Researcher: The target is a plasmid stabilization protein from the Bacteroidota/Chlorobiota group: MYSIEVKKSALKELAQITLPYSRKIVEAIDNLATNPRPEGVKKLKGEEAFRIRVADYRIIYTIEDVIKIVEVQRIRHRKDAYKG

The starting antibody Fv is: VH: QVQLVQSGAEVKKPGSSVKVSCKASGGDFDEAAIGWVRQAPGQGLEWVGSVIFLIGFPNYARKFQGRVTITADKSSNIAYMELTSLRFEDTAVYYCARGRSGGGFTIMEWLASSLAVWGQGTTVTVSS VL: QSALTQPPSASGSPGQSVTISCTGTYNNIGKYNSVSWYQQHAGKVPKLMIFEVSKRPSGVPDRFSGSKSGNTASLTVSGLQAEDEADYYCSSYDSALKTGVFGGGTKLTVL

The two are predicted to dock like this:
């Protein structure tokens, strides 16, 4: 089982997202603990990171398989997912 | 030192509501989970619900769903628990408590994390 | 309707060891390492004694230890002292209920 870590900047992004989407995003993030590479995951080019989709949101995260850590880097709306 | 100070005792009639406050001080509470636990006279501990200040959405025990509202005011570091449609069996001491900061766990486990710092408790008595 | 089952009482003499069990299901103790134990003296607020199955907060003596096997967590209090007389509660996250749950509590008596 992988440990979930969330960057403080990603927590702040999550704080701006209202129910019910914030809860759906939390559930999707927590599911990465048992399956860090779920169906539909995409590896991002130019960055050692992965992306999953929840409604119009994209969750960008890294996987450290040796120490079994998933770290959520950012949570972006579909229009802004690949910026900054 | 992290401290939690709760509002004072309440005597309420059946069918009314109570709102208990929990002022957090002595630390950074952005990433804190605040849990609400009650204890009826002579009984054990019972989970009511929780909230993470930064994220702002609550999680409620099923028994209280529809009657409880848990909120957090980030600017003042005050968490609130409001229980409506009070019954005689809601007579209890209501505690707020701060969970350990998350790291290496799921977010839902963080919401239900180990309660390291406890408020003094607020006695709510429901009587006619 | 406690999701976690504890014996209602336990006892031991000063200097002995006592183990308190906390039995749940796969959906709580079996699946998660979020098991905690709380001590509560009469008329006092609860105090966290063990978190994450076996870890002690700063200031908790090492004679308090925790473990789990399968769906059962255990608190062992060794070298019993009079001040250990209290109620003890286990807790865990429960994935079916999507919330924390407590055991029913164990009254520990030091003889």

Modeller: All structures and effects of sequence changes here are computed predictions, not measurements.

Researcher: I'll number each chain sequentially, with H: for heavy, L: for light and no prefix for the target. The first step combines H:E31D, H:F105I and H:I107K. H:E31 rests on L11, H:F105 grazes S3 and I4, and H:I107 packs against V26 and I29 while its backbone hydrogen-bonds to D30. Do these edits improve binding?

Modeller: No, predicted binding is far worse, with no reliable pose. Putting a charged lysine against hydrophobic V26 and I29 is a plausible cause, though the edits aren't separated.

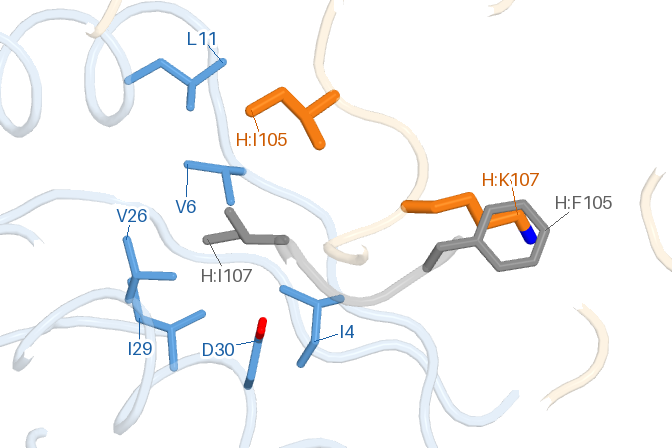
H:I107K and H:F105I, overlaid on the earlier pose near I4, V26, I29 and D30, with old side chains gray, new ones orange and target residues blue. The close-ups each come from a single predicted structure, whose polar contacts are dashed; the text follows the consensus of the predictions, so the two can differ.

Researcher: Suppose only that CDR-H3 isoleucine changes, with H:I107R. Is that an upgrade?

Modeller: No, a large predicted downgrade, again without a trustworthy pose. Although acidic D30 is close, it bonds to this residue's backbone. The side chain faces a nonpolar patch, where burying a charge is probably costly.

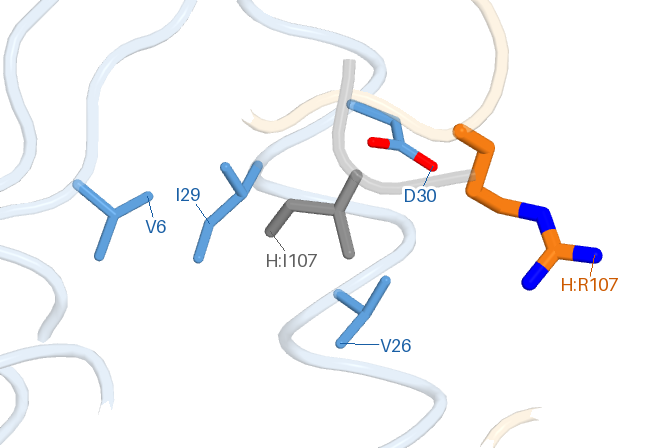
H:I107R beside V6, V26, I29 and D30.

Researcher: Next come H:E31V, H:I55N and H:G104T. H:E31 touches L11, H:I55 lies against L11 and L14, and H:G104 brushes S3 and I4. Better, worse or the same?

Modeller: Far worse in the prediction, and the pose shifts. H:V31 meets K12, H:N55 hydrogen-bonds to the A15 backbone, and H:T104 touches E5. Other contacts form, but H:L54 leaves L11, H:P58 loses R23 and H:T106 loses D30. Polar asparagine may be a poor partner for the two leucines.

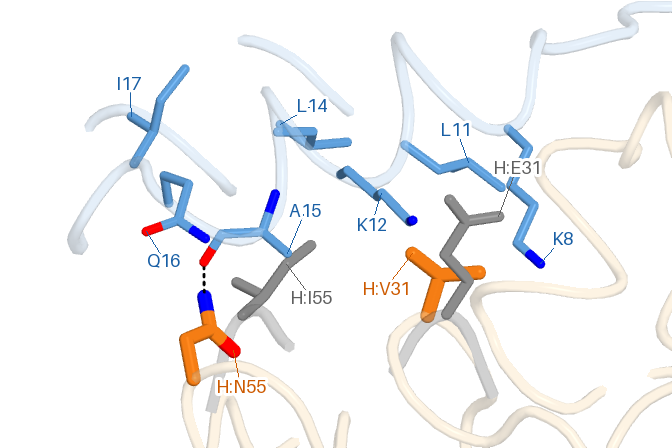
H:I55N and H:E31V near L11, K12, L14 and A15, with the old binder overlaid on the new pose.

Researcher: In CDR-H2, the H:P58 backbone hydrogen-bonds to R23. Would H:P58T be preferred over the current lead?

Modeller: Yes, it is predicted to bind far better and becomes the current lead. The R23 bond stays, while H:E31 leaves L11 and H:F57 leaves L19, so contacts don't explain the gain. Removing proline's ring may let the backbone settle more comfortably.

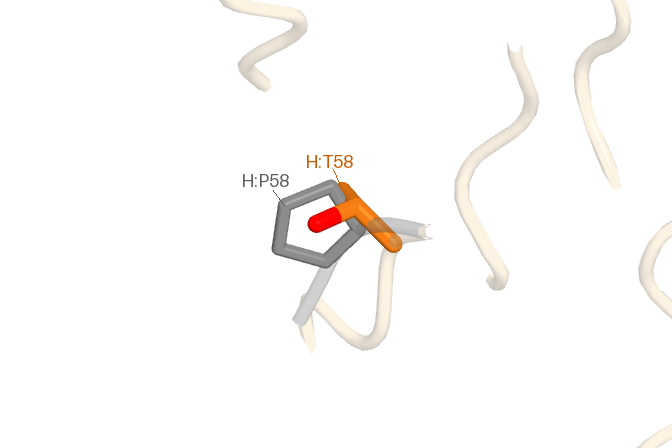
H:P58T, with no target residue close enough to be drawn.

Researcher: H:G103 has no consistent contact with the target. Is H:G103S an upgrade or a downgrade?

Modeller: Neither, a sideways move in the prediction, so it isn't kept. Serine finds no lasting partner either, and seems small enough to be tolerated.

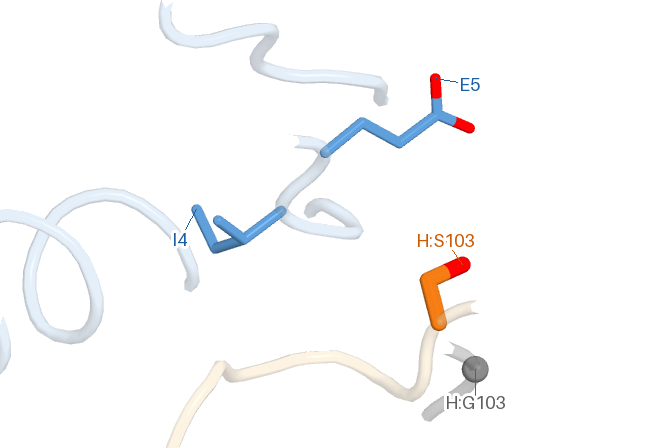
H:G103S near I4 and E5.

Researcher: Now H:L54K, H:T58S and H:M108V. H:L54 touches L11 and A15, H:T58 holds R23, and H:M108 covers V26 with a backbone bond to D30. True or false: this variant binds less well than the current lead?

Modeller: True, predicted binding falls sharply and no dependable pose emerges. Lysine may clash chemically with the nonpolar helix face, or the shorter valine may leave V26 uncovered. The blame can't be assigned.

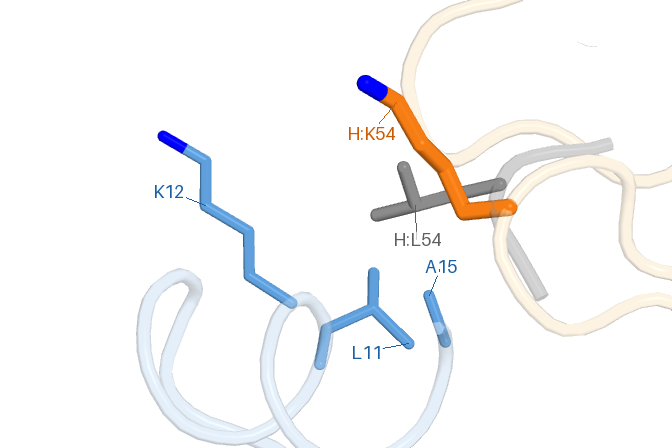
H:L54K beside L11, K12 and A15.

Researcher: H:N59 hydrogen-bonds to R23, and H:T106 rests against D30. Do H:N59G and H:T106K help binding?

Modeller: No, it is modelled as much worse. Glycine gives up the R23 bond, and L:K31 loses a contact with M1. H:K106 lies along D30 and A33 without forming a salt bridge, so its charge appears to earn little.

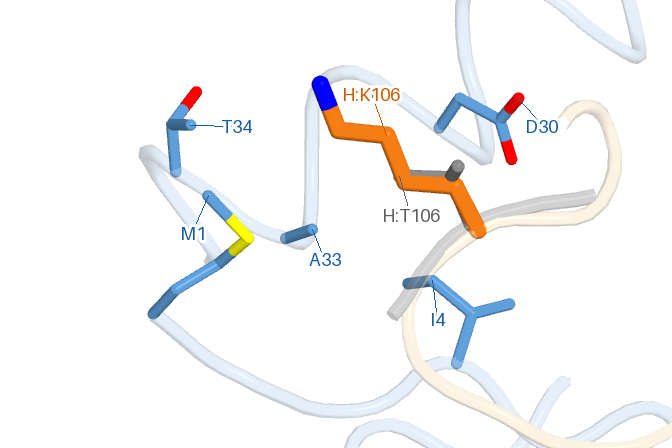
H:T106K near M1, D30 and A33.

Researcher: Suppose we use H:I107F and L:G100A. H:I107 now contacts V6, V26 and I29, and L:G100 has no stable target contact. An upgrade?

Modeller: Yes, a predicted upgrade, and both edits join the current lead. H:F107 keeps those contacts and the backbone bond to D30, and adds packing on L11, L14 and D30. H:F105 loses M1 and S3, and L:K31 loses M1. The ring probably fills the hydrophobic pocket between strand and helices more fully. L:A100 stays off the target, but an indirect contribution is possible.

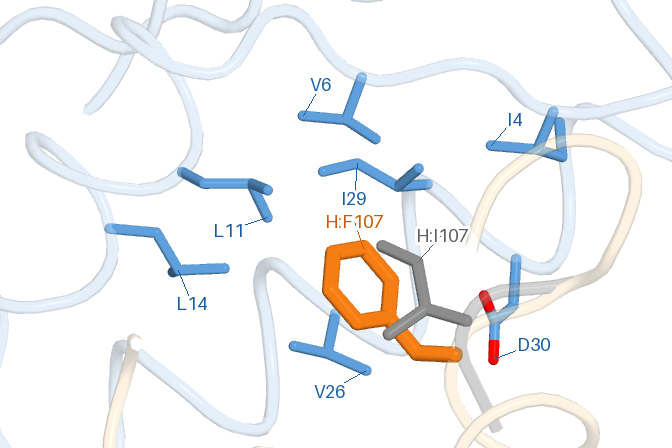
H:I107F among V6, L11, L14, V26, I29 and D30.

Researcher: H:F57 lies on R23 and V26, and H:G104 makes a backbone-to-backbone hydrogen bond with I4. Is the variant with H:F57R and H:G104M better, worse or the same?

Modeller: Much worse by prediction, with no credible pose. Arginine could repel R23 and suit V26 poorly, while methionine could crowd the loop against the target's strand.

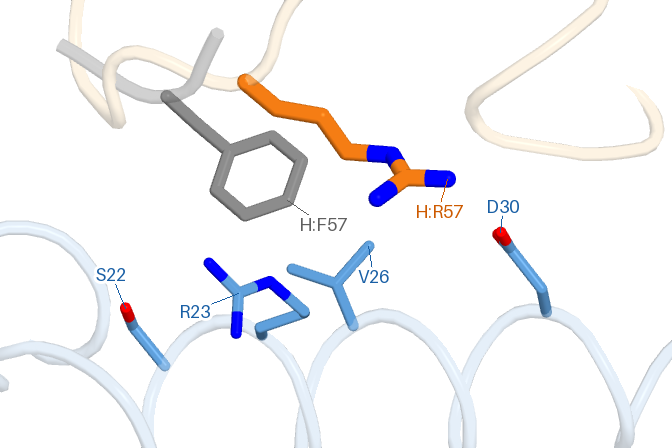
H:F57R near S22, R23 and V26.

Researcher: Back to H:T106, against D30. Would H:T106R alone be preferred?

Modeller: No, the current lead is expected to bind better. Arginine reaches M1 and A33 as well as D30, and H:N59 gains a bond to R23, but no salt bridge to D30 appears. A long, flexible side chain may fit here less well than compact threonine, despite touching more.

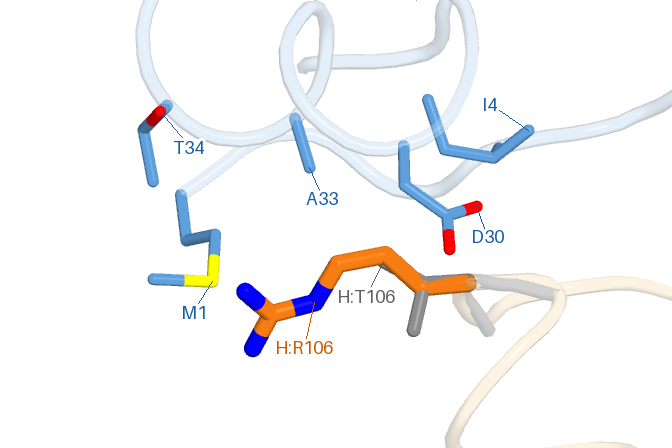
H:T106R near M1, D30 and A33.

Researcher: Consider H:F57H, H:G103Y and H:F107S. H:F57 covers R23 and V26, H:G103 skims I4 and E5, and H:F107 fills the pocket. Upgrade or downgrade?

Modeller: A large predicted downgrade, leaving the pose uncertain. Small, polar serine would leave the pocket mostly empty, which is my main suspicion, though the other edits may contribute.

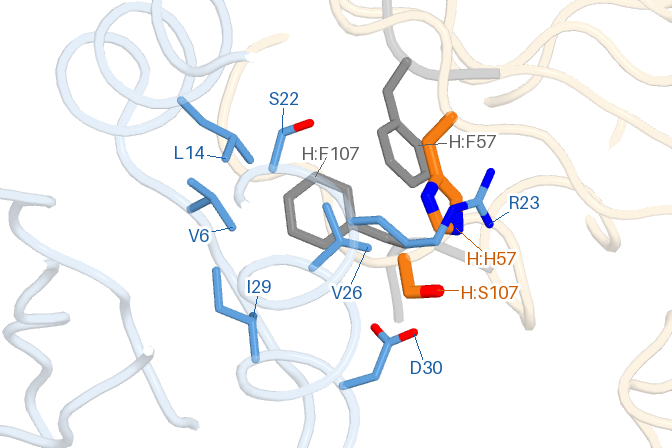
H:F107S and H:F57H near V6, L14, R23, V26 and I29.

Researcher: Next are H:D30N, H:G104P and H:F105L. H:D30 forms a salt bridge with K8, H:G104 bonds to the I4 backbone, and H:F105 only grazes I4. True or false: binding suffers?

Modeller: False, it is predicted to be about as good, and the current lead stays. The salt bridge disappears. H:P104, which has no amide hydrogen to donate, rests on E5, while H:L105 takes up the backbone bond to I4. That handover may preserve the grip on the strand.

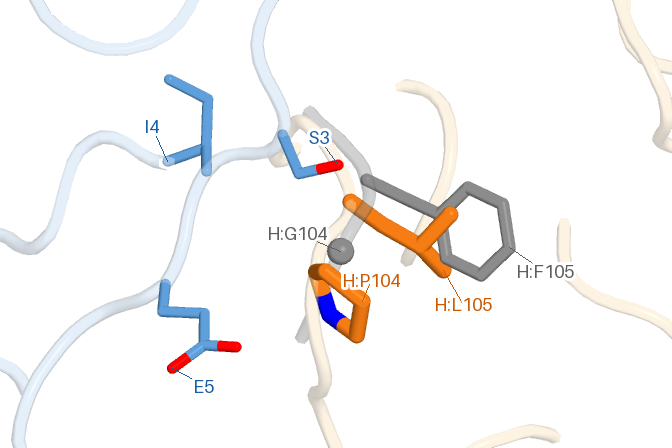
H:G104P and H:F105L alongside S3, I4 and E5.

Researcher: Does H:F57L, replacing the ring on R23 and V26, improve binding?

Modeller: No, predicted binding stays about the same, so it isn't adopted here. Leucine retains only V26, and the H:D30 bridge to K8 is lost too. Nonpolar cover for V26 seems sufficient, and the bridge again looks dispensable.

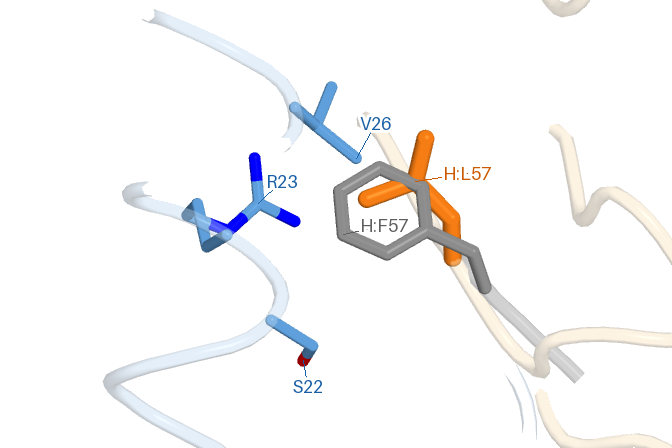
H:F57L near S22, R23 and V26.

Researcher: Suppose the threonine against D30 shrinks, with H:T106A. Is that an upgrade?

Modeller: No, a predicted downgrade. Alanine still touches D30, so contacts alone don't account for it. Since arginine also does worse, threonine's particular size, branching or hydroxyl may matter.

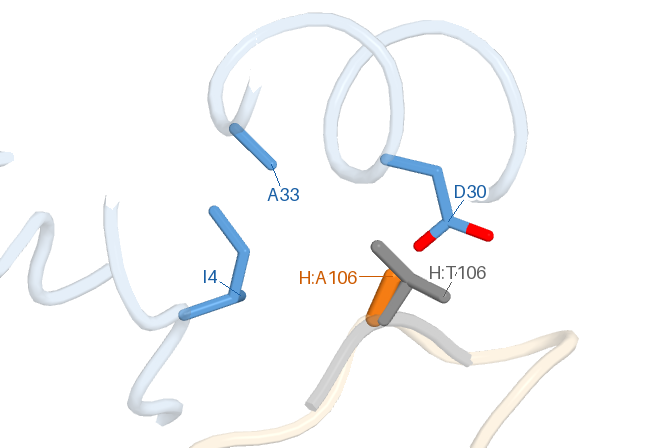
H:T106A near I4, D30 and A33.

Researcher: How about H:L54Y, H:F57L and H:F107V? H:L54 sits on L11, H:F57 on R23 and V26, and H:F107 in the pocket. Better, worse or the same?

Modeller: Far worse, as computed. H:Y54 trades L11 for K12, and H:L57 touches V26. H:V107 keeps V26 and the D30 backbone bond but loses the rest of the pocket. H:F57L is neutral alone, which points to lost hydrophobic packing at the other two positions.

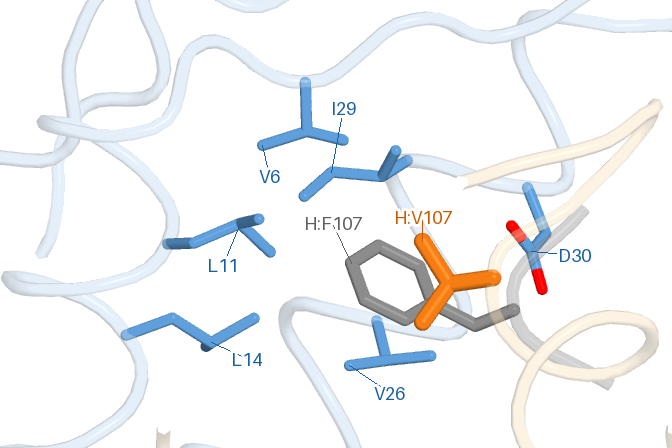
H:F107V among V6, L11, L14, V26, I29 and D30.

Researcher: Take H:I55T, H:G103Y and H:T106K. H:I55 contacts L11, L14 and A15, H:G103 skims I4 and E5, and H:T106 meets D30. Would this variant be preferred?

Modeller: No, the current lead is predicted to bind far better, and the variant has no convincing pose. Threonine offers the helix less nonpolar surface, tyrosine may crowd the strand, and lysine resembles the unfavorable arginine at H:106. Any could contribute.

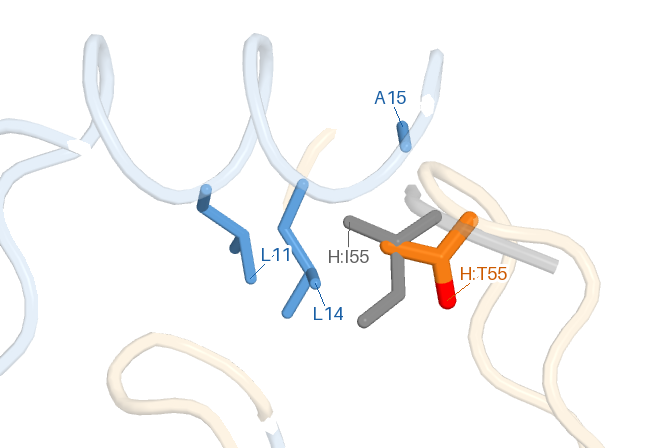
H:I55T beside L11, L14 and A15.

Researcher: Now H:F57L, H:G103S and L:K31G together. H:F57 lies on R23 and V26, H:G103 is barely in reach of I4 and E5, and L:K31 has no consistent contact. Upgrade or downgrade?

Modeller: A predicted upgrade, and all three edits enter the current lead. H:L57 keeps V26, H:S103 hydrogen-bonds to E5, and L:G31 stays off the target. The new bond may help secure the strand. However, H:F57L is neutral alone, as is H:G103S on an earlier lead, and L:K31G is never isolated, so no single edit earns the credit.

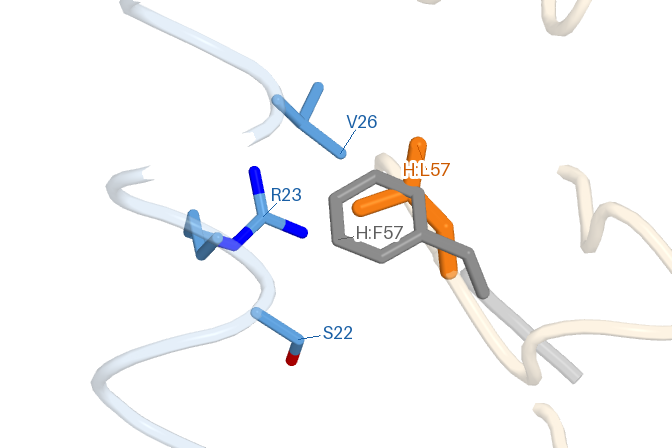
H:F57L near S22, R23 and V26.

Researcher: H:D30 pairs with K8, and H:T106 rests on D30 of the target. True or false: with H:D30Y and H:T106V, binding falls below the current lead?

Modeller: True, by a wide predicted margin. Tyrosine finds no lasting contact. Valine still touches D30, but the H:S103 bond to E5 and the H:G104 bonds to I4 and E5 disappear. Losing the K8 bridge is tolerated in other steps, so threonine's hydroxyl may help shape the loop, though tyrosine could also be responsible.

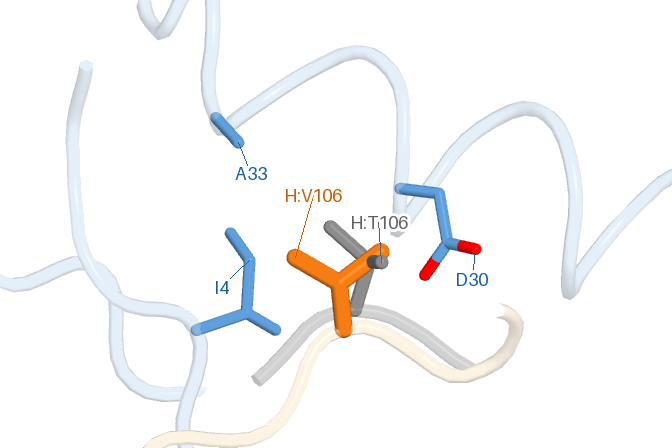
H:T106V near I4, D30 and A33.

Researcher: Which design is best overall?

Modeller: The one carrying H:F57L, H:P58T, H:G103S, H:I107F, L:K31G and L:G100A. It has a confidently modelled interface and is predicted to bind far better than the start: VH: QVQLVQSGAEVKKPGSSVKVSCKASGGDFDEAAIGWVRQAPGQGLEWVGSVIFLIGLTNYARKFQGRVTITADKSSNIAYMELTSLRFEDTAVYYCARGRSGSGFTFMEWLASSLAVWGQGTTVTVSS VL: QSALTQPPSASGSPGQSVTISCTGTYNNIGGYNSVSWYQQHAGKVPKLMIFEVSKRPSGVPDRFSGSKSGNTASLTVSGLQAEDEADYYCSSYDSALKTAVFGGGTKLTVL

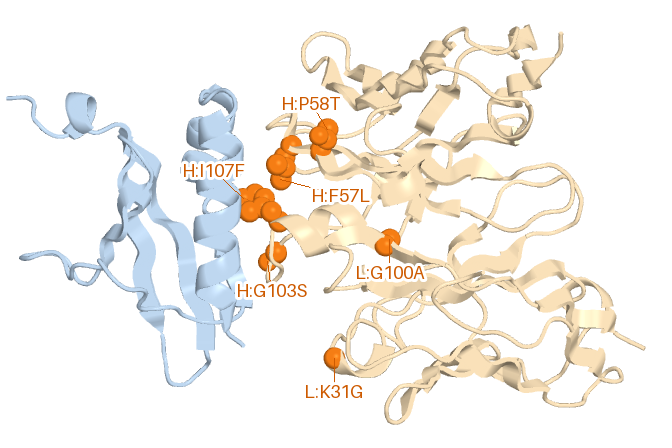
The final complex, with the target pale blue, the binder pale orange and side chains that differ from the start as orange spheres.

Researcher: What does this target want from a binder?

Modeller: The predictions favor a hydrophobic center supplied by the heavy chain. Phenylalanine at H:107 spans V6, L11, L14, V26 and I29. Nonpolar H:L54, H:I55 and H:W110 cover the helix around L11, and leucine or phenylalanine at H:57 covers V26.

Around that center, they favor backbone hydrogen bonds from H:104 and H:105 to the I4 and E5 strand, from H:107 and H:108 to D30, and from H:58 to R23, where threonine beats proline. Serine at H:103 can reach E5, and threonine outperforms every alternative tried at H:106. The K8 salt bridge appears optional.

They argue against charge at H:107 and, less certainly because those edits come in groups, against small residues there or polar ones at H:54, H:55 and H:57. Adding a positive side chain just because the target's D30 is nearby brings no predicted benefit.